# Side-chain changes in a minibinder against a phage protein

The target is a phage protein, and the site is a largely helical surface where hydrophobic side chains lie among charged ones. The binder is a helical miniprotein of 63 residues. Every structure and binding outcome here was computed, and none was measured.

Target sequence: MKLPEYISKAEVKRVCKELGIRDWSTLKDIHVTTKEATAILKAVNVKKMPVPIEVFKQGIEVELEHGIRFEDANVTNNHPVLTGKIVLAHLKETMDYYERLEVAEIEGDLLKAVLAKNLKKVEEKYKKLVRAENILNKAIAAQIK

Starting binder: GDDDDEERFRILVPAVYHIAKRAMPFTDDPELKRDLLDKLAEAARKGDADAIIDTLDDFLRRL

A model of the two together, with the target as the first chain:
Amino acid sequence: MKLPEYISKAEVKRVCKELGIRDWSTLKDIHVTTKEATAILKAVNVKKMPVPIEVFKQGIEVELEHGIRFEDANVTNNHPVLTGKIVLAHLKETMDYYERLEVAEIEGDLLKAVLAKNLKKVEEKYKKLVRAENILNKAIAAQIK
Amino acid sequence: GDDDDEERFRILVPAVYHIAKRAMPFTDDPELKRDLLDKLAEAARKGDADAIIDTLDDFLRRL
């Protein structure tokens, strides 16, 4: 089945200009500035849910990384407002969404490294996992106090 | 080198146990769980990385 182009590069350019940020239609780097994240959050957070800007910024960077890695599945075409809405939806479900996702992704990577007998990658992924679990545990602890 | 291999083996043990801990609730077979734990302990004692990995892989295939 042929799928349509849902989000054109022209639409991405238009919204970036409206927001006063870089042109994301040619984005090759997942780094997002705090100024960019602030503009996007203001545009999508219409009900003014309290969202720490660094949490939102990290969510944007995760979603852009997935879109760049998996170009054939990048349905938003890196549109900053659509990307921001996806992030906000996840944060509405739980504010620690991206910390949880990081642990889950590293656990998957660790399993693959172990089964491939790639001991260098096992070391890398397990060390990352311990750090990611510590970050998530701090986020959980802040919620239960 | 040998120091790198020793360090990587030292990390491999808890990495495999982490995966096993997450996977064990997906079976109710006590013989399978005990076989896993016995073989992991023996392979770790021998410093046998292939045996540790193959033990985990066999367990996962039996789920």
């Amino acid at each position: 089945m042929k799928l349509p182009e849902y989000i054109s590069k022209a639409e991405v350019k238009r919204v970036c200009k409206e927001l006063g940020i870089r042109d994301w239609s040619t984005l090759k780097d997942i780094h997002v500035t705090t100024k960019e994240a602030t503009a996007i959050l203001k545009a999508v957070n219409v009900k003014k849910m309290p969202v720490p800007i660094e949490v939102f910024k990290q969510g944007i960077e995760v979603e852009l990384e997935h879109g760049i890695r998996f170009e054939d599945a990048n349905v938003t075409n890196n549109h900053p407002v659509l990307t921001g809405k996806i992030v906000l939806a996840h944060l509405k479900e739980t504010m620690d969404y991206y910390e949880r996702l990081e642990v889950a992704e590293i656990e998957g990577d660790l399993l693959k490294a172990v089964l491939a007998k790639n001991l260098k990658k096992v070391e890398e992924k397990y060390k990352k996992l311990v750090r990611a679990e510590n970050i998530l545990n701090k986020a959980i602890a802040a919620q239960i106090k | 080198g040998d120091d790198d291999d020793e360090e990587r083996f030292r990390i491999l043990v808890p990495a495999v146990y982490h995966i096993a801990k997450r996977a064990m609730p997906f079976t109710d077979d006590p013989e399978l769980k005990r076989d896993l734990l016995d073989k992991l302990a023996e392979a770790a004692r021998k410093g046998d990385a292939d045996a540790i990995i193959d033990t985990l892989d066999d367990f996962l295939r039996r789920l």

The site's hydrophobic part comprised the target's Leu110, Leu111, Val114, Leu115, Leu119, Val122, Tyr126 and Leu129, and its charged residues included Glu107, Lys117, Lys120, Glu123 and Lys127. The binder faced it with helices 1 and 3. All changes below were to the binder, and each variant was built on and compared with the running best, initially the starting design.

## A15Y, H18K and D50W

With A15Y, H18K and D50W, predicted affinity fell sharply, and the binder could not be placed reliably. In helix 1, Ala15 had nestled against the target's Leu110 and Tyr126, while His18 hydrogen-bonded to Glu107. In helix 3, Asp50 had paired with Lys117. Tyrosine may have crowded the interface, and tryptophan could not form that salt bridge.

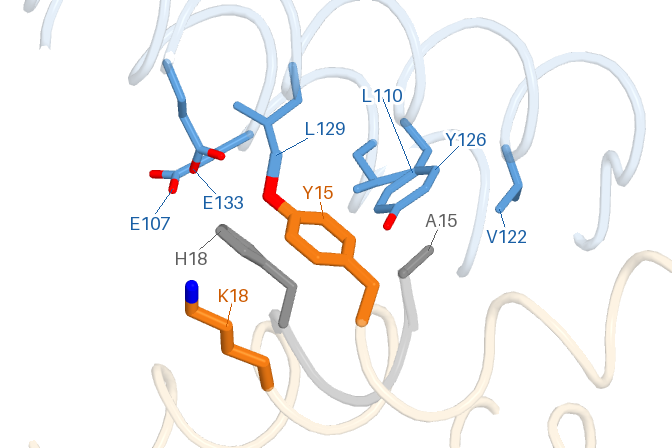
A15Y and H18K near the target's Glu107, Leu110 and Tyr126, with old side chains gray, new ones orange and target residues blue. The close-ups each come from a single predicted structure, whose polar contacts are dashed; the text goes by what most predictions agree on, which may be fewer bonds.

## P14Y, I53M and D54E

The combination P14Y, I53M and D54E was computed to be strongly unfavorable. Pro14 had rested on the target's Tyr126, Ile53 on Val114 and Lys117, and Asp54 had formed a salt bridge with Lys117. Both helix 3 changes preserved chemical character, so shape may have mattered, but no dependable complex emerged to check.

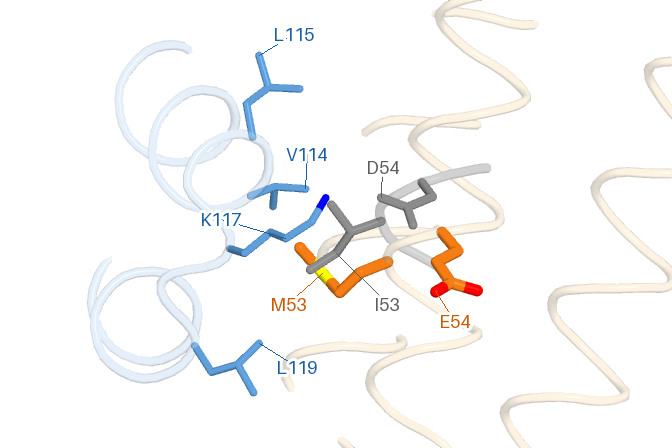
I53M and D54E beside the target's Val114 and Lys117.

## A15I and D57M

A15I with D57M came out far behind in the prediction, leaving the binder's position uncertain. Methionine might have suited the target's Leu115, which Asp57 had touched. Branched isoleucine, however, may have needed more room than Ala15 occupied beside Leu110 and Tyr126.

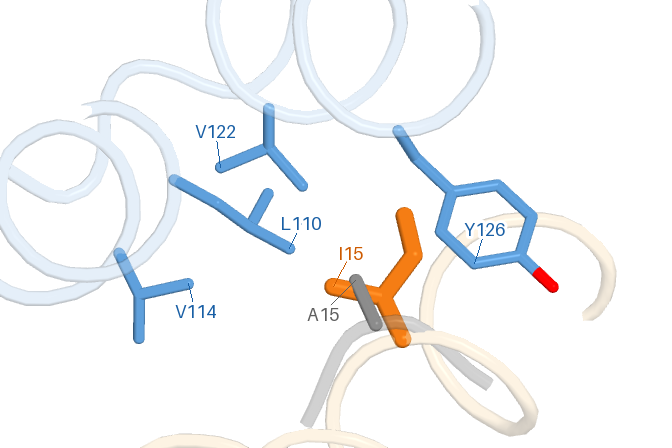
A15I near the target's Leu110 and Tyr126.

## E7Y, A15G and D57E

After E7Y, A15G and D57E, the modelled interface deteriorated severely and had no trustworthy arrangement. Tyrosine removed the like-charge pairing of Glu7 with the target's Glu123, and glutamate lengthened the side chain facing Leu115. Glycine gave up Ala15's methyl contact and may also have loosened helix 1.

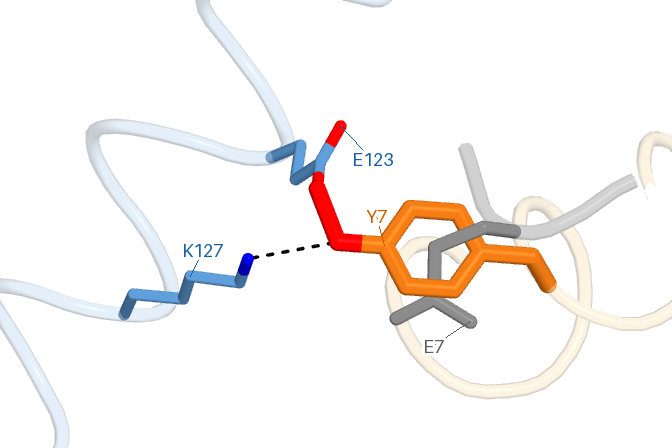
E7Y near the target's Glu123 and Lys127.

## R8Q and L56A

R8Q and L56A together lowered predicted affinity greatly, with no well-defined binding mode. Arg8 had lain along the target's Leu119 and Lys120 and paired with Glu123, a salt bridge unavailable to glutamine. Leu56 had only grazed Val114, so shortening it may have mainly disturbed the binder's own packing.

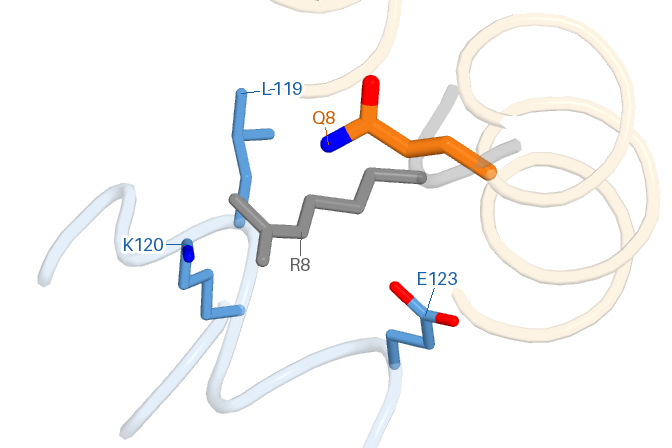
R8Q beside the target's Leu119, Lys120 and Glu123.

## L12Q, H18T and I19V

The variant carrying L12Q, H18T and I19V finished far behind in the prediction and could not be positioned with confidence. Leu12 had covered the target's Leu119 and Val122, His18 had reached Glu107 and Leu129, and Ile19 had met Leu110, Leu111 and Val114. Polar or shorter replacements probably covered this surface less well.

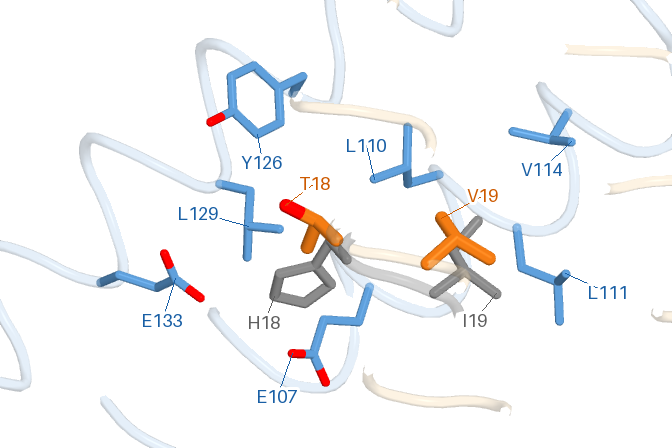
I19V and H18T near the target's Glu107, Leu110, Leu111 and Leu129.

## E7L and D54F

E7L with D54F was computed to be highly unfavorable, yielding no reliable complex. Leucine removed a negative charge near the target's Glu123, but phenylalanine sacrificed the salt bridge to Lys117, perhaps the greater cost.

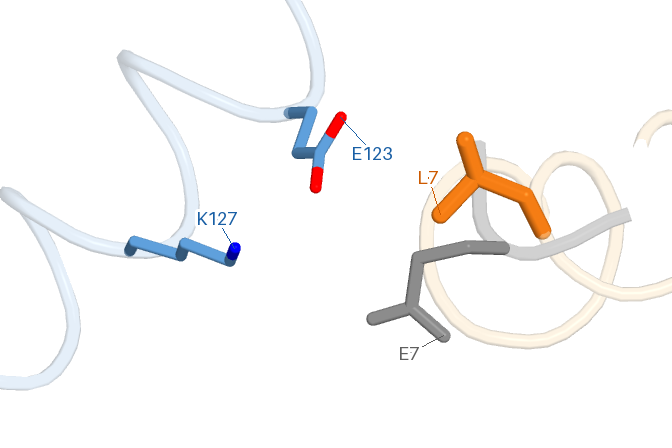
E7L near the target's Glu123 and Lys127.

## R8L, R22K and L32A

With R8L, R22K and L32A, predicted affinity fell. Leu8 still touched the target's Leu119 but lost Lys120 and Glu123, and the binder's Leu12 lost Val122. Lys22 preserved arginine's salt bridge to Glu107, while position 32, in helix 2, had no steady target contact before or after. The losses around position 8 offered a plausible explanation.

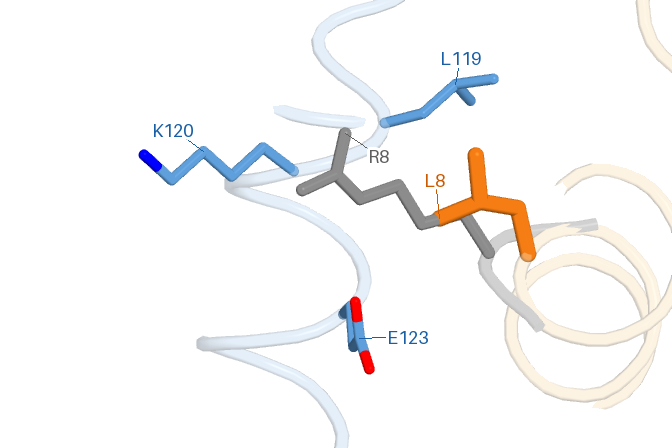
R8L beside the target's Leu119, Lys120 and Glu123.

## I19V and D50V

Under I19V and D50V, the modelled interface deteriorated greatly, and the binder's placement became unclear. Valine shortened the side chain facing the target's Leu110, Leu111 and Val114, and at position 50 it removed a charge partner for Lys117. Either could have been responsible.

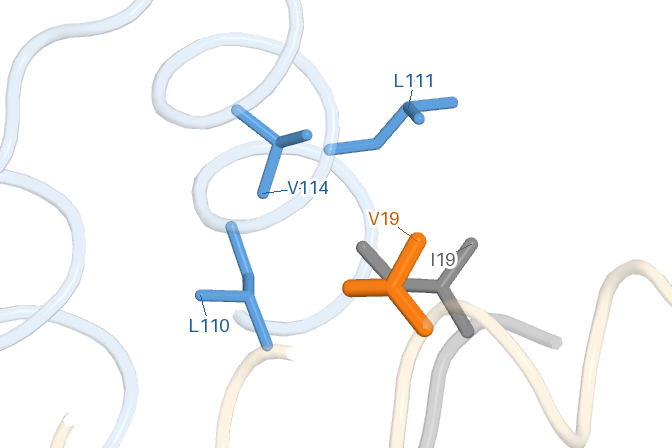
I19V against the target's Leu110, Leu111 and Val114.

## P14L, A15L and L56M

P14L, A15L and L56M came out far behind in the prediction, without a credible docked structure. The leucines added bulk near the target's Tyr126, while methionine altered a marginal contact with Val114. Crowding at position 15 was again possible, though not isolated.

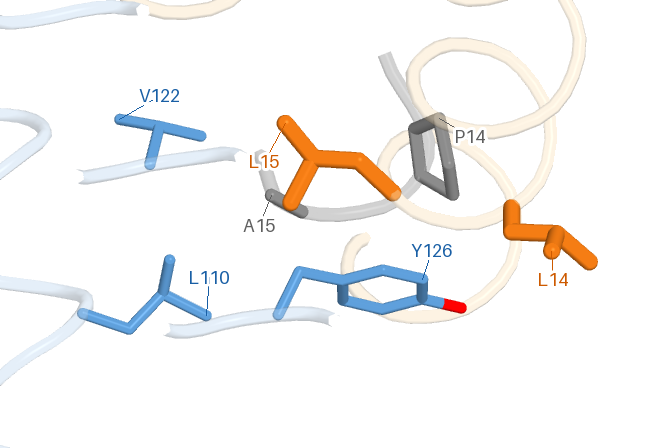
A15L and P14L near the target's Leu110 and Tyr126.

## E7R and I11Y

With E7R and I11Y, predicted affinity rose, and this variant became the running best. Arg7 replaced the like-charge pairing with a salt bridge to the target's Glu123. Tyr11 kept isoleucine's contacts with Glu123 and Tyr126 and extended to Lys127. Complementary charge and a broader side chain may both have contributed.

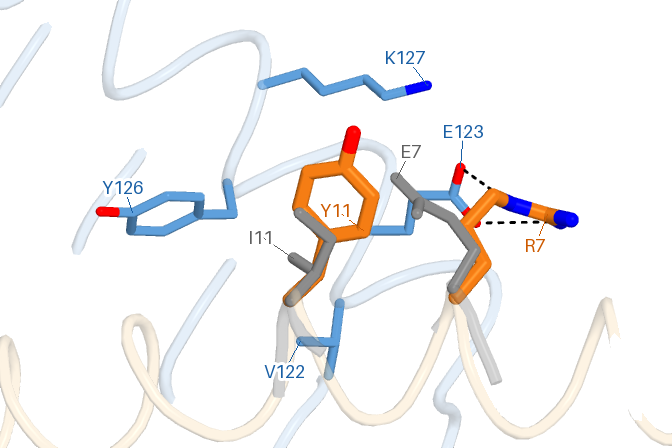
I11Y and E7R beside the target's Glu123, Tyr126 and Lys127.

## R7M, Y11F and L56E

R7M, Y11F and L56E were computed to be very unfavorable together, and no convincing complex formed. Methionine could not pair with the target's Glu123, phenylalanine lacked Tyr11's hydroxyl, and glutamate put a charge near hydrophobic Val114, where it may have been hard to accommodate.

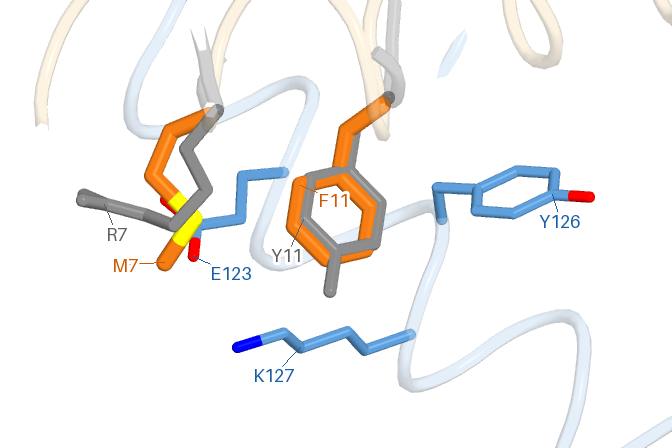
Y11F and R7M near the target's Glu123, Tyr126 and Lys127.

## L56W and L60S

Following L56W and L60S, predicted affinity dropped steeply and the binding geometry was unresolved. These helix 3 leucines had only brushed the target's Val114 and Leu111, respectively. Such light contacts did not explain the result; disturbed packing within the binder was one possibility.

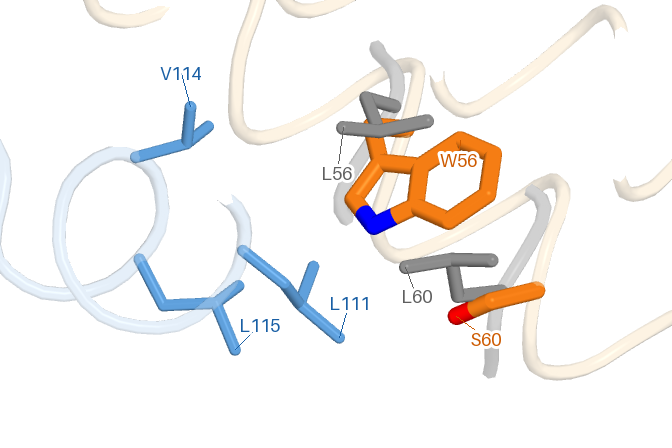
L56W and L60S near the target's Leu111, Val114 and Leu115.

## R22I, D54K and L60M

R22I, D54K and L60M made the modelled interface deteriorate sharply. Ile22 touched the target's Glu107 without a salt bridge, Lys54 had no steady contact where aspartate had paired with Lys117, and Met60 still skimmed Leu111. The binder's Arg7 gained Leu119, while Arg8 lost Lys120. The missing charge pairs probably mattered most.

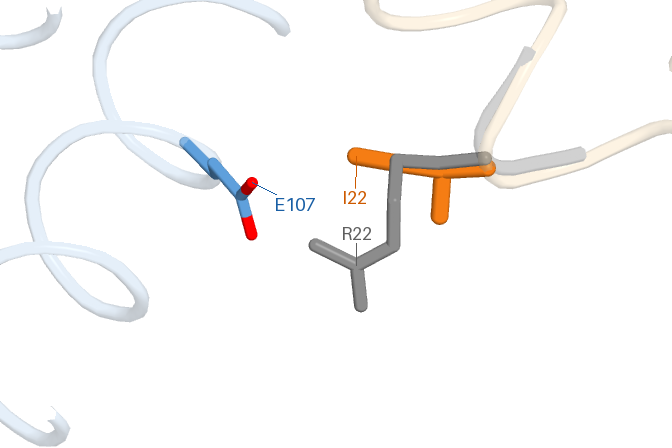
R22I beside the target's Glu107.

## R7K and R22H

The R7K and R22H variant came out far behind in the prediction. Lys7 retained the salt bridge to the target's Glu123 but lay close to positively charged Lys127. His22, shorter than arginine and usually neutral, scarcely reached Glu107, suggesting that this position needed a long, positive side chain.

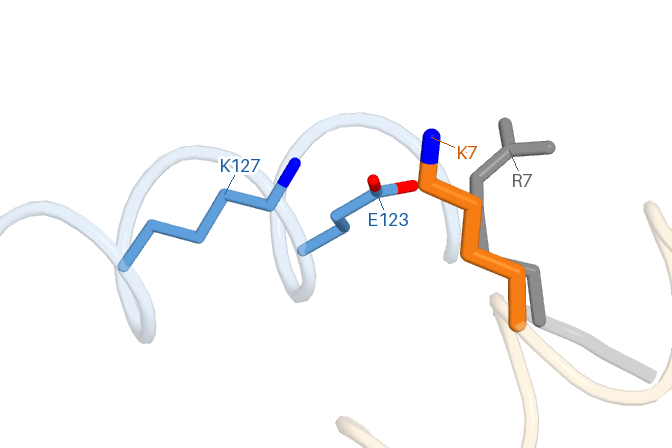
R7K near the target's Glu123 and Lys127.

## R8Q, P14K and R22K

With R8Q, P14K and R22K, the modelled interface improved, making this the running best. Gln8 kept the target's Leu119 but lost Lys120, Lys14 took over proline's contact with Tyr126, and Lys22 still paired with Glu107. These contacts did not explain the gain, though removing proline may have steadied helix 1. Unlike in the earlier R8Q variant, Leu56 was intact and Arg7 already served Glu123, which may have made Arg8 dispensable.

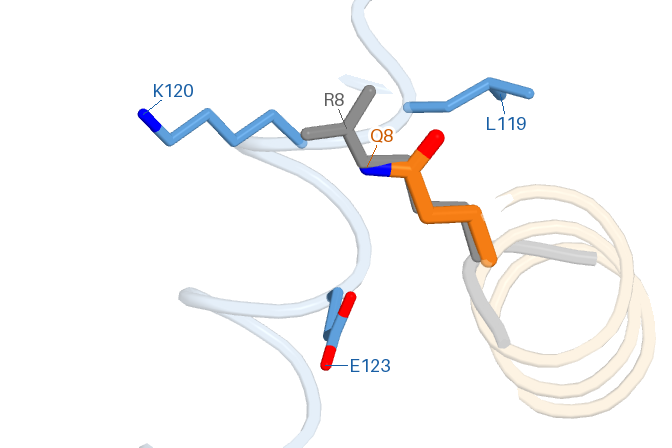
R8Q beside the target's Leu119, Lys120 and Glu123.

## Q8N, L12W and I53V

Q8N, L12W and I53V reduced predicted affinity drastically, leaving no reliable placement. Gln8 had touched the target's Leu119, Leu12 by now Val114 and Leu119, and Ile53 Val114 and Lys117. Bulky tryptophan alongside two shortened side chains may have spoiled the fit.

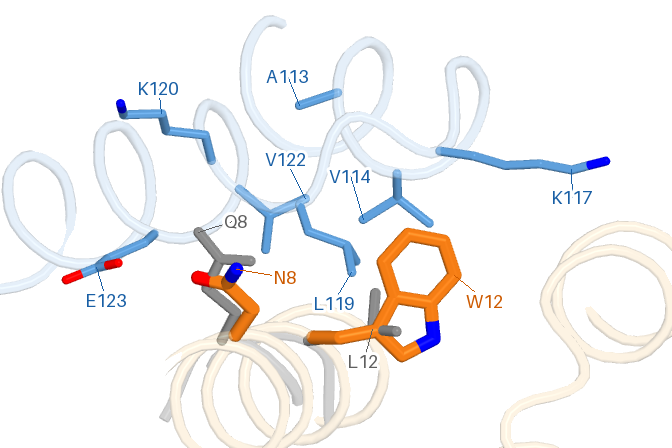
L12W and Q8N near the target's Val114, Leu119 and Val122.

## Y11R and A49G

Y11R with A49G was computed to be markedly unfavorable, and the complex was poorly defined. Arginine replaced the ring lying against the target's Glu123, Tyr126 and Lys127, possibly repelling that lysine. Ala49 had only just reached Leu119, but glycine may have destabilized helix 3.

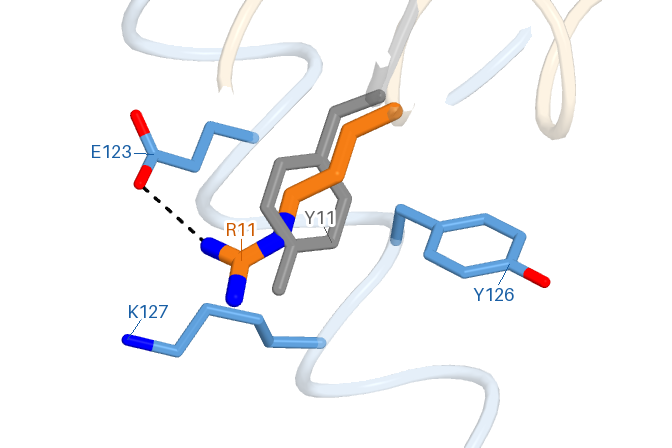
Y11R near the target's Glu123, Tyr126 and Lys127.

## What the target favors

The best design overall carried E7R, R8Q, I11Y, P14K and R22K. It came out far ahead of the start in the prediction, with a confidently modelled interface.

Final binder: GDDDDERQFRYLVKAVYHIAKKAMPFTDDPELKRDLLDKLAEAARKGDADAIIDTLDDFLRRL

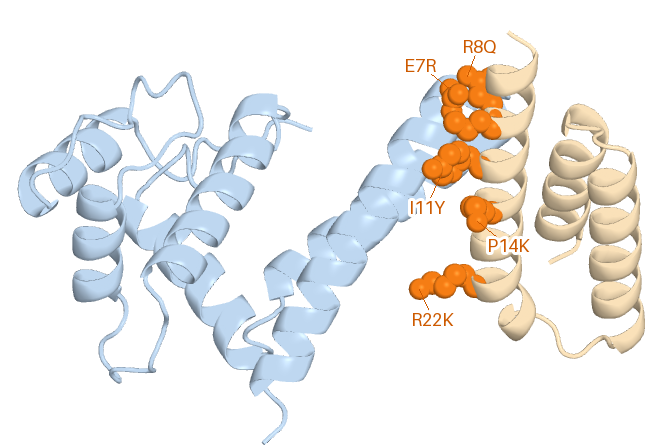
The final complex, with the target pale blue, the binder pale orange and side chains that differ from the start as orange spheres.

Because changes always came in groups, individual preferences remain inferences. The predictions favored an aliphatic center: the binder's Leu12, Ile19 and Ile53 around the target's Val114, with small Ala15 against Leu110. Beside it, they favored Tyr11 and Lys14 on the target's Tyr126, His18 hydrogen-bonding to Glu107, and Gln8 and Asp57 touching Leu119 and Leu115.

Around this center, the predictions favored complementary charges: arginine at binder position 7 for the target's Glu123, despite nearby Lys127; lysine or arginine at 22 for Glu107; and aspartates at 50 and 54 for Lys117. They argued against combinations that broke these salt bridges, resized the central side chains, introduced helical glycines or replaced the binder's Leu56 and Leu60.